# Fitting a helical minibinder to a Clostridium PrcB family protein

The target was a protease complex subunit PrcB family protein from Clostridium, possibly a single domain of it.

Target sequence: MKVCGGWTIQEPVSKENKKVLGIALKGFVGSTFEPIVVATQVVNGVNYVFIAKSTTVTLPPKTGLVKIYVSATPSGTEPKLVNIETIV

The site lay mostly on beta strands. It included nonpolar target residues such as W7, I9, I36, V37, I51, L65 and I87, along with the charged K2, E11, E34, K53 and K67. The starting design was a 93-residue minibinder that met this surface mainly through helices 3 and 4.

Starting sequence: NAEIKRLIAEQMKEMFKLAKELGIEVDEDGDEVEPGPAAAAAGPGAQEAIMLLMMAFYANKYFKRLGNLSKADLQLQYATNKYLIREVKKAMQ

Computed backbone of the complex, before any changes:
Amino acid sequence: MKVCGGWTIQEPVSKENKKVLGIALKGFVGSTFEPIVVATQVVNGVNYVFIAKSTTVTLPPKTGLVKIYVSATPSGTEPKLVNIETIV
Amino acid sequence: NAEIKRLIAEQMKEMFKLAKELGIEVDEDGDEVEPGPAAAAAGPGAQEAIMLLMMAFYANKYFKRLGNLSKADLQLQYATNKYLIREVKKAMQ
């Protein structure tokens, strides 16, 4: 579904967009993330805003919530992690 | 668990109110969400608020699809709604 400003909201998050998140988080340590919803915006490339459940890799695991910004330039480039904002 | 469910219900009421203010068309259960004509014509600031509110409705579909939510899932649902409602209101200012 599309919304104003060129943003498209997706739930469930597609396999392709889960792969985008995985690439952006390559090498990130300390937590794993399960995306709940994603907003995508096509500009010159693609901007992604994920809301995700976080799980720490501690014992016991702790769950939280984060907002993850990812950006990809036009085709042929890897998605890049821009920011992870801790919500809880 | 009854208290947090009540708080989530109040959040849903607030989301429906904001949807009306932003011109978002939503069914009575919050399952079908799309911008109406006024929302489609909105300026950049209002469009951010619309995107955030639609994310909130879609996030609630995720929790609804899980069914039988644990206490932890209800807490996450509550936190997601609280955060996104706050960000919607901030974007509307």

All structures and binding effects here were computed, and none was tested by experiment. Each candidate was built from, and compared with, the best design so far, called the working design. Edits always refer to binder residues.

## Helix 3 against the target's strands

The first candidate, Q47M/A59I, came out ahead in the prediction and became the working design. Binder A59 had only grazed target I36 and V37, whereas isoleucine rested against both and reached I51. The pose shifted, with binder position 47 moving from target C4 to G5 and binder Y62 losing its hydrogen bond to target E34. Filling a nonpolar gap may have helped, though the edits were not tested separately.

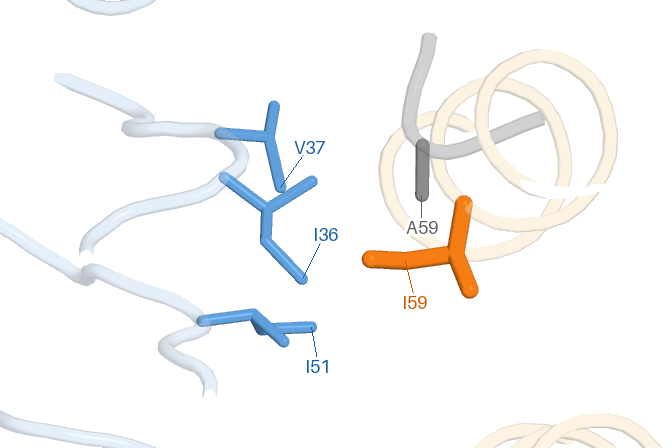
A59I beside target I36, V37 and I51, with the old side chain in gray, the new one in orange and target residues in blue. Here and below, any dashes link polar atoms that lie close in one sampled model; some don't hold up in repeat predictions, and the text doesn't count them.

With M47T/M51V/T80V/Y83I, predicted affinity fell sharply. The model could not place the binder reliably, leaving no new contacts to read. Among the side chains replaced, binder M51 had lain against target W7 and A39, and binder Y83 had hydrogen-bonded to target K67 and E85. The shorter replacements may have lacked the reach.

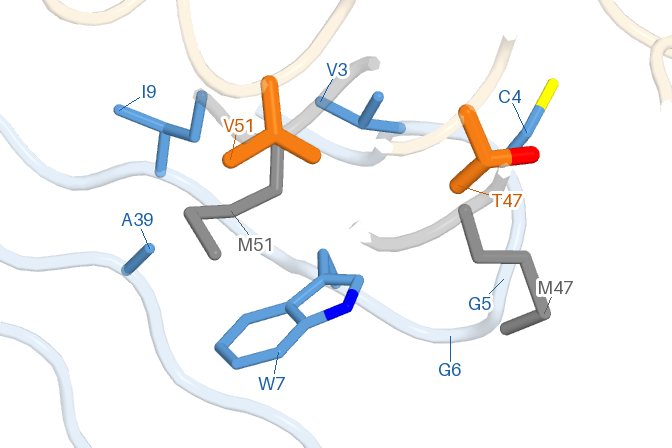
M51V and M47T near target C4, G5, W7 and A39.

I59L/L84A also came out far behind in the prediction. Leucine at binder position 59 kept the same partners as isoleucine, but alanine at 84 lost target I51. Binder M51 and M55 also gave up some contacts, so the cost may have come from looser packing across both helices.

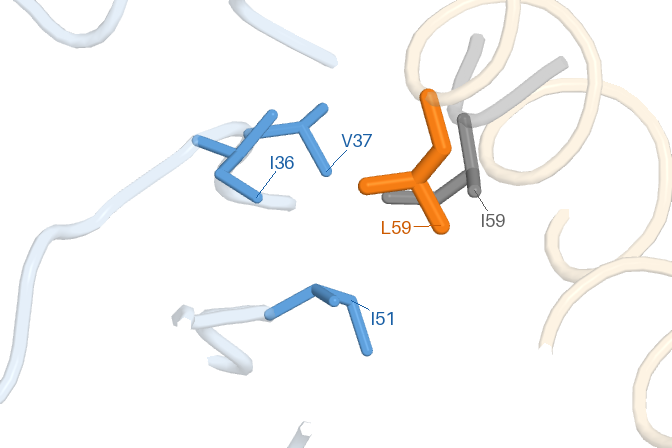
I59L next to target I36, V37 and I51.

M51F/I59A was predicted to diminish binding greatly, and no dependable pose emerged. A rigid ring may have fitted poorly where the flexible methionine had met target W7, but the effect of shrinking binder I59 could not be separated from this.

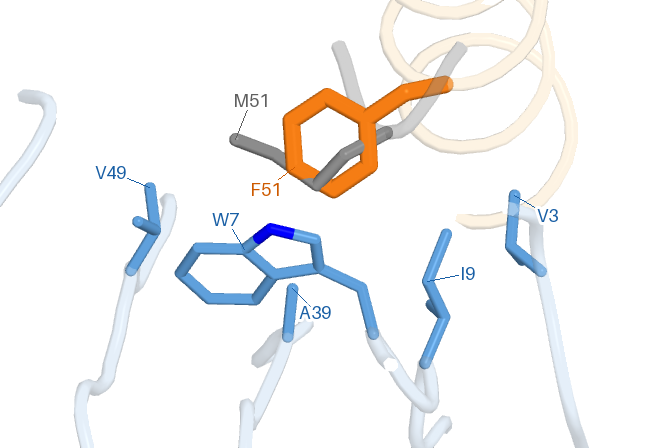
M51F near target W7, I9 and A39.

## Along the length of helix 3

L52Y/R65Q left predicted affinity about level, and the working design stayed as it was. The new tyrosine hydrogen-bonded to target K67, which leucine had only brushed, while glutamine gave up the arginine's salt bridge to target E11. The two changes may have offset each other, or both may have mattered little.

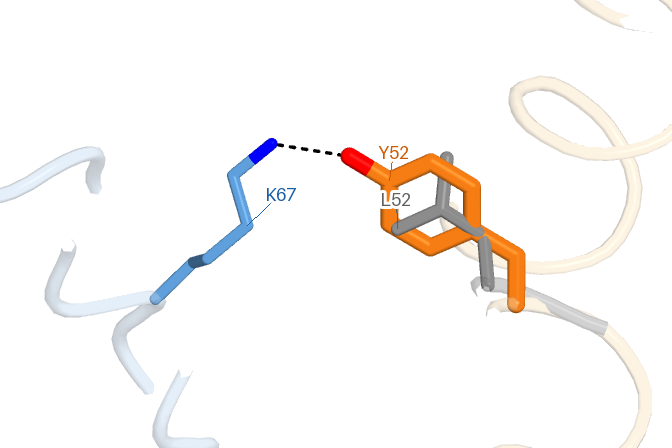
L52Y beside target K67.

Predicted affinity rose with M47Q/I50G, which became the working design. The restored glutamine sat against target G5, as methionine had. Glycine in helix 3 gave up most of binder I50's contact with target C4, while binder loop residue P35 regained target V3. Glycine usually destabilizes a helix, but removing bulk here may have let the neighboring loop settle.

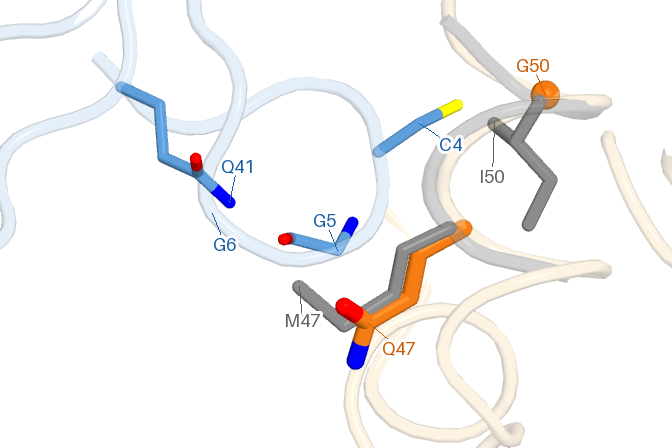
M47Q and I50G near target C4, G5 and G6.

For Q47M/M55Q/Y58F/I59Y, predicted affinity was much lower. The binder adopted a different pose, with F58 against target V88, Y59 against target I51, L65 and I87, and M47 out of steady contact. Binder M55 had covered a nonpolar patch around target V37, A39 and V49, whereas glutamine hydrogen-bonded to target T63 instead. A polar group on that patch, or a bulky ring beside it, could have upset the original fit.

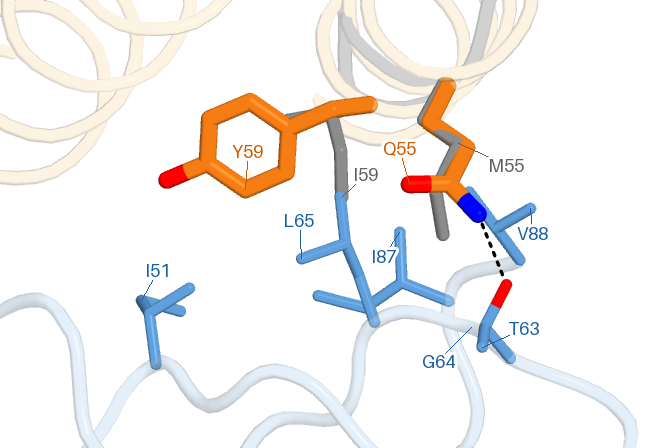
M55Q and I59Y with target I51, T63, L65 and I87, the old binder overlaid on the new pose.

Y58F/A72K made no real difference to the prediction and was not kept. Phenylalanine held the tyrosine's contacts with target I9 and E11 and traded V37 for K2, suggesting that the hydroxyl was dispensable. The lysine on helix 4 only skimmed target T63.

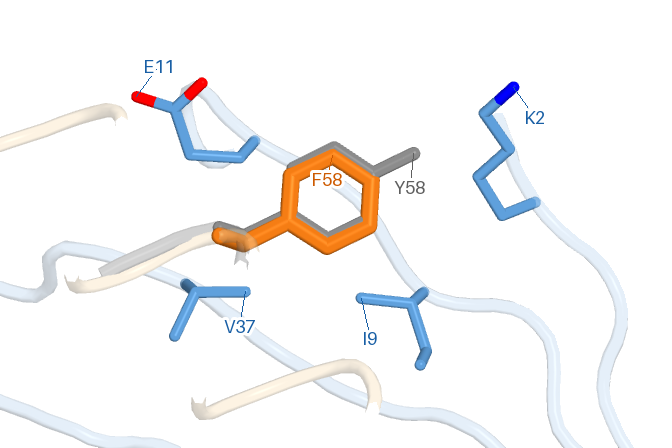
Y58F among target K2, I9, E11 and V37.

## Helix 4 and the flanking contacts

P35V/Y83I came out behind in the prediction. Valine in the binder's loop made only slight contact with target V3. Isoleucine on helix 4 still met target I87 but could not replace the tyrosine's hydrogen bonds to target K67 and E85. That mixed surface seemed to suit a ring with a polar tip.

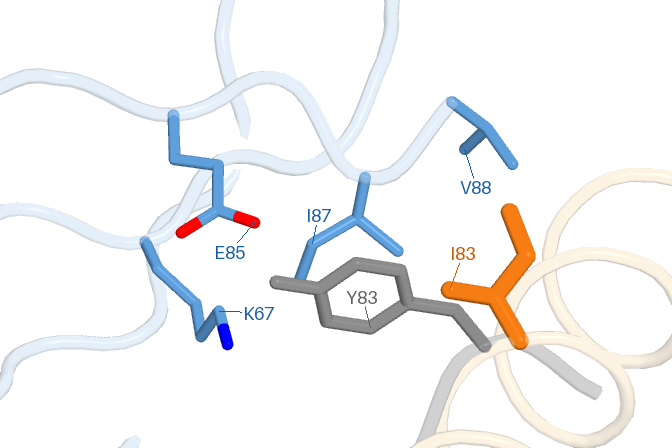
Y83I near target K67, E85 and I87.

Predicted affinity also fell with A39K/Y62L. Position 39, on the binder's helix 2, remained marginal to the interface. Leucine at 62 hardly reached target I36, where tyrosine had rested, and binder I59 and L84 lost contacts too. The smaller side chain at 62 was the likelier cause.

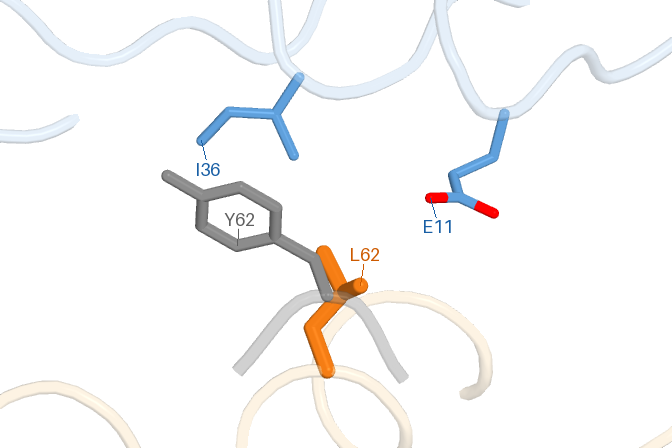
Y62L beside target E11 and I36.

Q47R/L52Y/L76I/L84F was predicted to diminish binding. Binder R47 stayed at target G5, Y52 hydrogen-bonded to target K67 and Y69, and F84 added target I87. However, isoleucine at 76 kept target V88 but lost G64, while binder I59 slipped off target I36 and Y83 no longer leaned on target K67. The new contacts apparently did not make up for the disturbed ones.

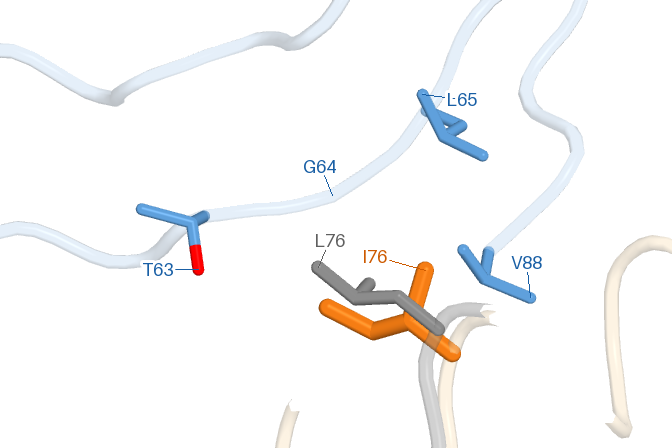
L76I near target G64, L65 and V88.

With A39Y/M54R/L84P/E87G, predicted affinity was again lower. Arginine exchanged binder M54's contact with target V3 for one with I9 and a hydrogen bond to the W7 backbone. The other edited residues made no lasting contact, so position 84 lost target I51. Proline and glycine may also have weakened helix 4.

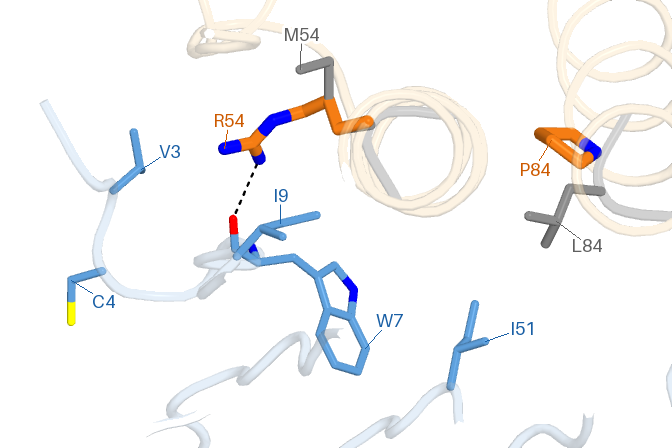
M54R and L84P with target V3, W7, I9 and I51.

The loop edits I24T/G36P came out behind in the prediction as well. Threonine lost binder I24's contact with target C4. Position 36 had no stable target contact before or after, but its binder neighbor P35 left target V3, perhaps because the added proline reshaped the loop.

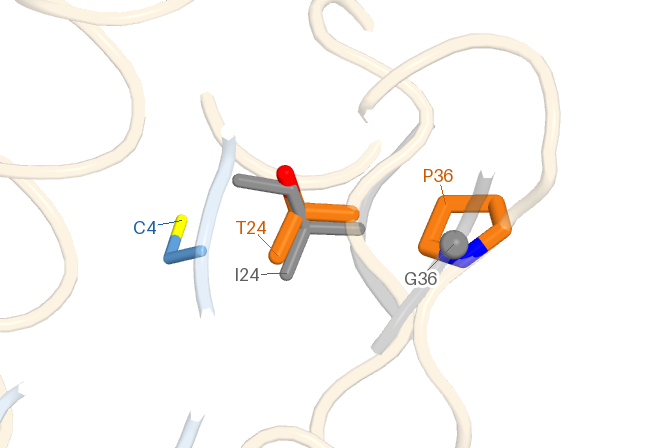
I24T and G36P near target C4.

## Helix 3 near target E11 and I36

V33P/Y58F/I59A/L66K was predicted to boost binding and became the working design. Binder P33 lightly touched target K2, and F58 lay against target K2, I9 and E11. Alanine gave up most of position 59's packing, and binder K66 sat near the like-charged target K53, neither an obvious benefit.

The pose shifted, however: binder Y62 regained target E11 and its hydrogen bond to target E34, and binder L76 met target K53. Y62 had lost those same contacts when isoleucine arrived at 59, so alanine may have allowed this seating, although no single edit could be credited.

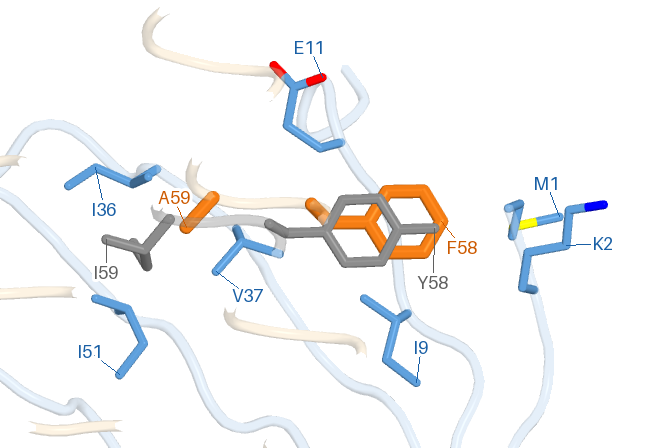
Y58F and I59A with target K2, I9, E11, I36 and V37.

Predicted affinity dropped steeply with I24V/Y62I. Binder position 24 lost only a faint contact with target C4. Isoleucine at 62 retained target I36 but lost E11 and the hydrogen bond to target E34. Like the earlier leucine candidate, this suggested that a smaller aliphatic side chain could not do the tyrosine's job.

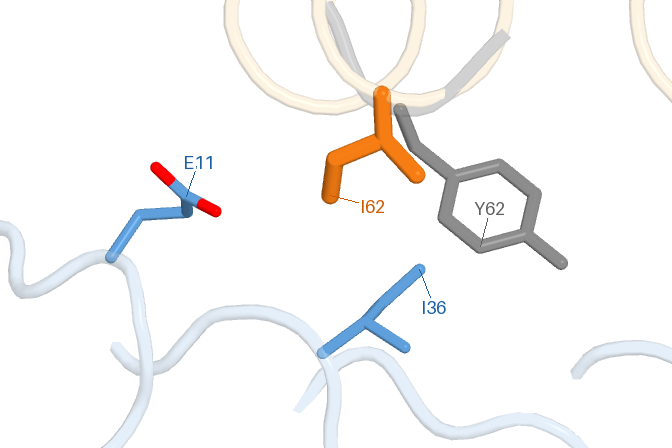
Y62I beside target E11 and I36, the old binder overlaid on the new pose.

M54L/A59K came out far behind in the prediction. Leucine kept target C4 and swapped K2 for I9. Lysine pressed against target I36, bringing a charge to a nonpolar patch, which was probably costly. Binder Y62 also lost its contact with target E11, and binder L76 left target K53.

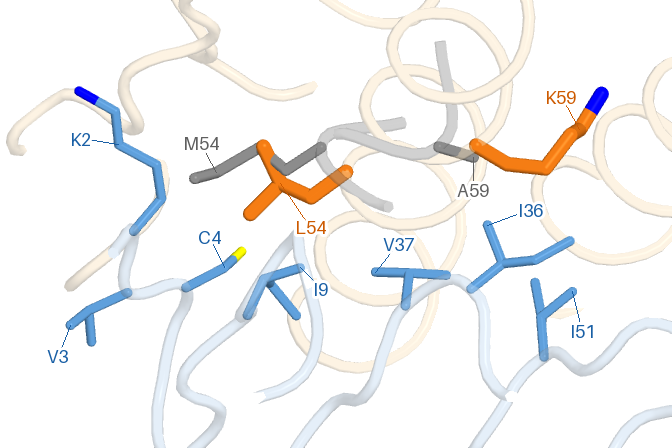
M54L and A59K with target K2, C4, I9 and I36.

## The whole interface

The best design overall was the V33P/Y58F/I59A/L66K candidate. With positions 47 and 59 back to their original residues, it differed from the start by V33P/I50G/Y58F/L66K. Its predicted affinity was much higher than the starting design's, and its interface was modeled with confidence.

Final sequence: NAEIKRLIAEQMKEMFKLAKELGIEVDEDGDEPEPGPAAAAAGPGAQEAGMLLMMAFFANKYFKRKGNLSKADLQLQYATNKYLIREVKKAMQ

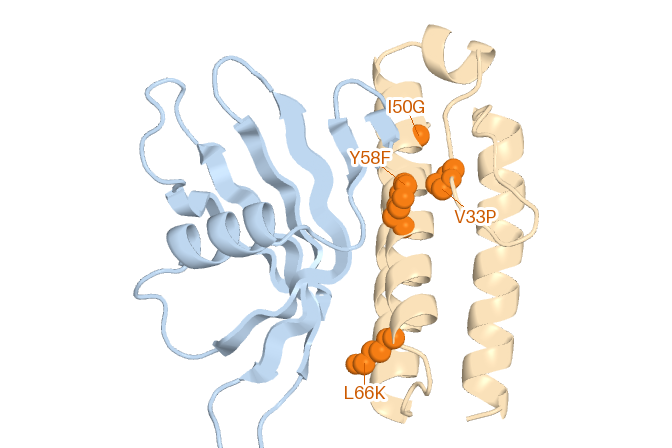
The final complex, with the target in pale blue, the binder in pale orange and side chains that differ from the start as orange spheres.

## What this target wants from a binder

The predictions favored a nonpolar face on helix 3, with binder M51 on target W7, M54 on target K2 and C4, and M55 on target I9 and A39. Either tyrosine or phenylalanine served at 58, over target I9 and E11. Position 59 accommodated alanine or isoleucine, depending on the pose, and the best design had glycine at 50.

They also favored tyrosines where nonpolar and charged surfaces met: binder Y62 spanning target I36 and E34, and binder Y83 spanning target I87 and K67. At the edges of the final model, binder L76 rested on target K53 and L65, binder E32 and E34 formed salt bridges with target K2, and binder R65 paired with target E11, though that pairing appeared replaceable.

Candidates fared worse in the predictions when they replaced Y62 or Y83 with aliphatic residues, changed M51, M54, M55 or L84, put lysine or tyrosine at 59, or disturbed the binder's loop at 35 and 36. Because every edit came with others, these are patterns to avoid, with the cost of each single edit unresolved.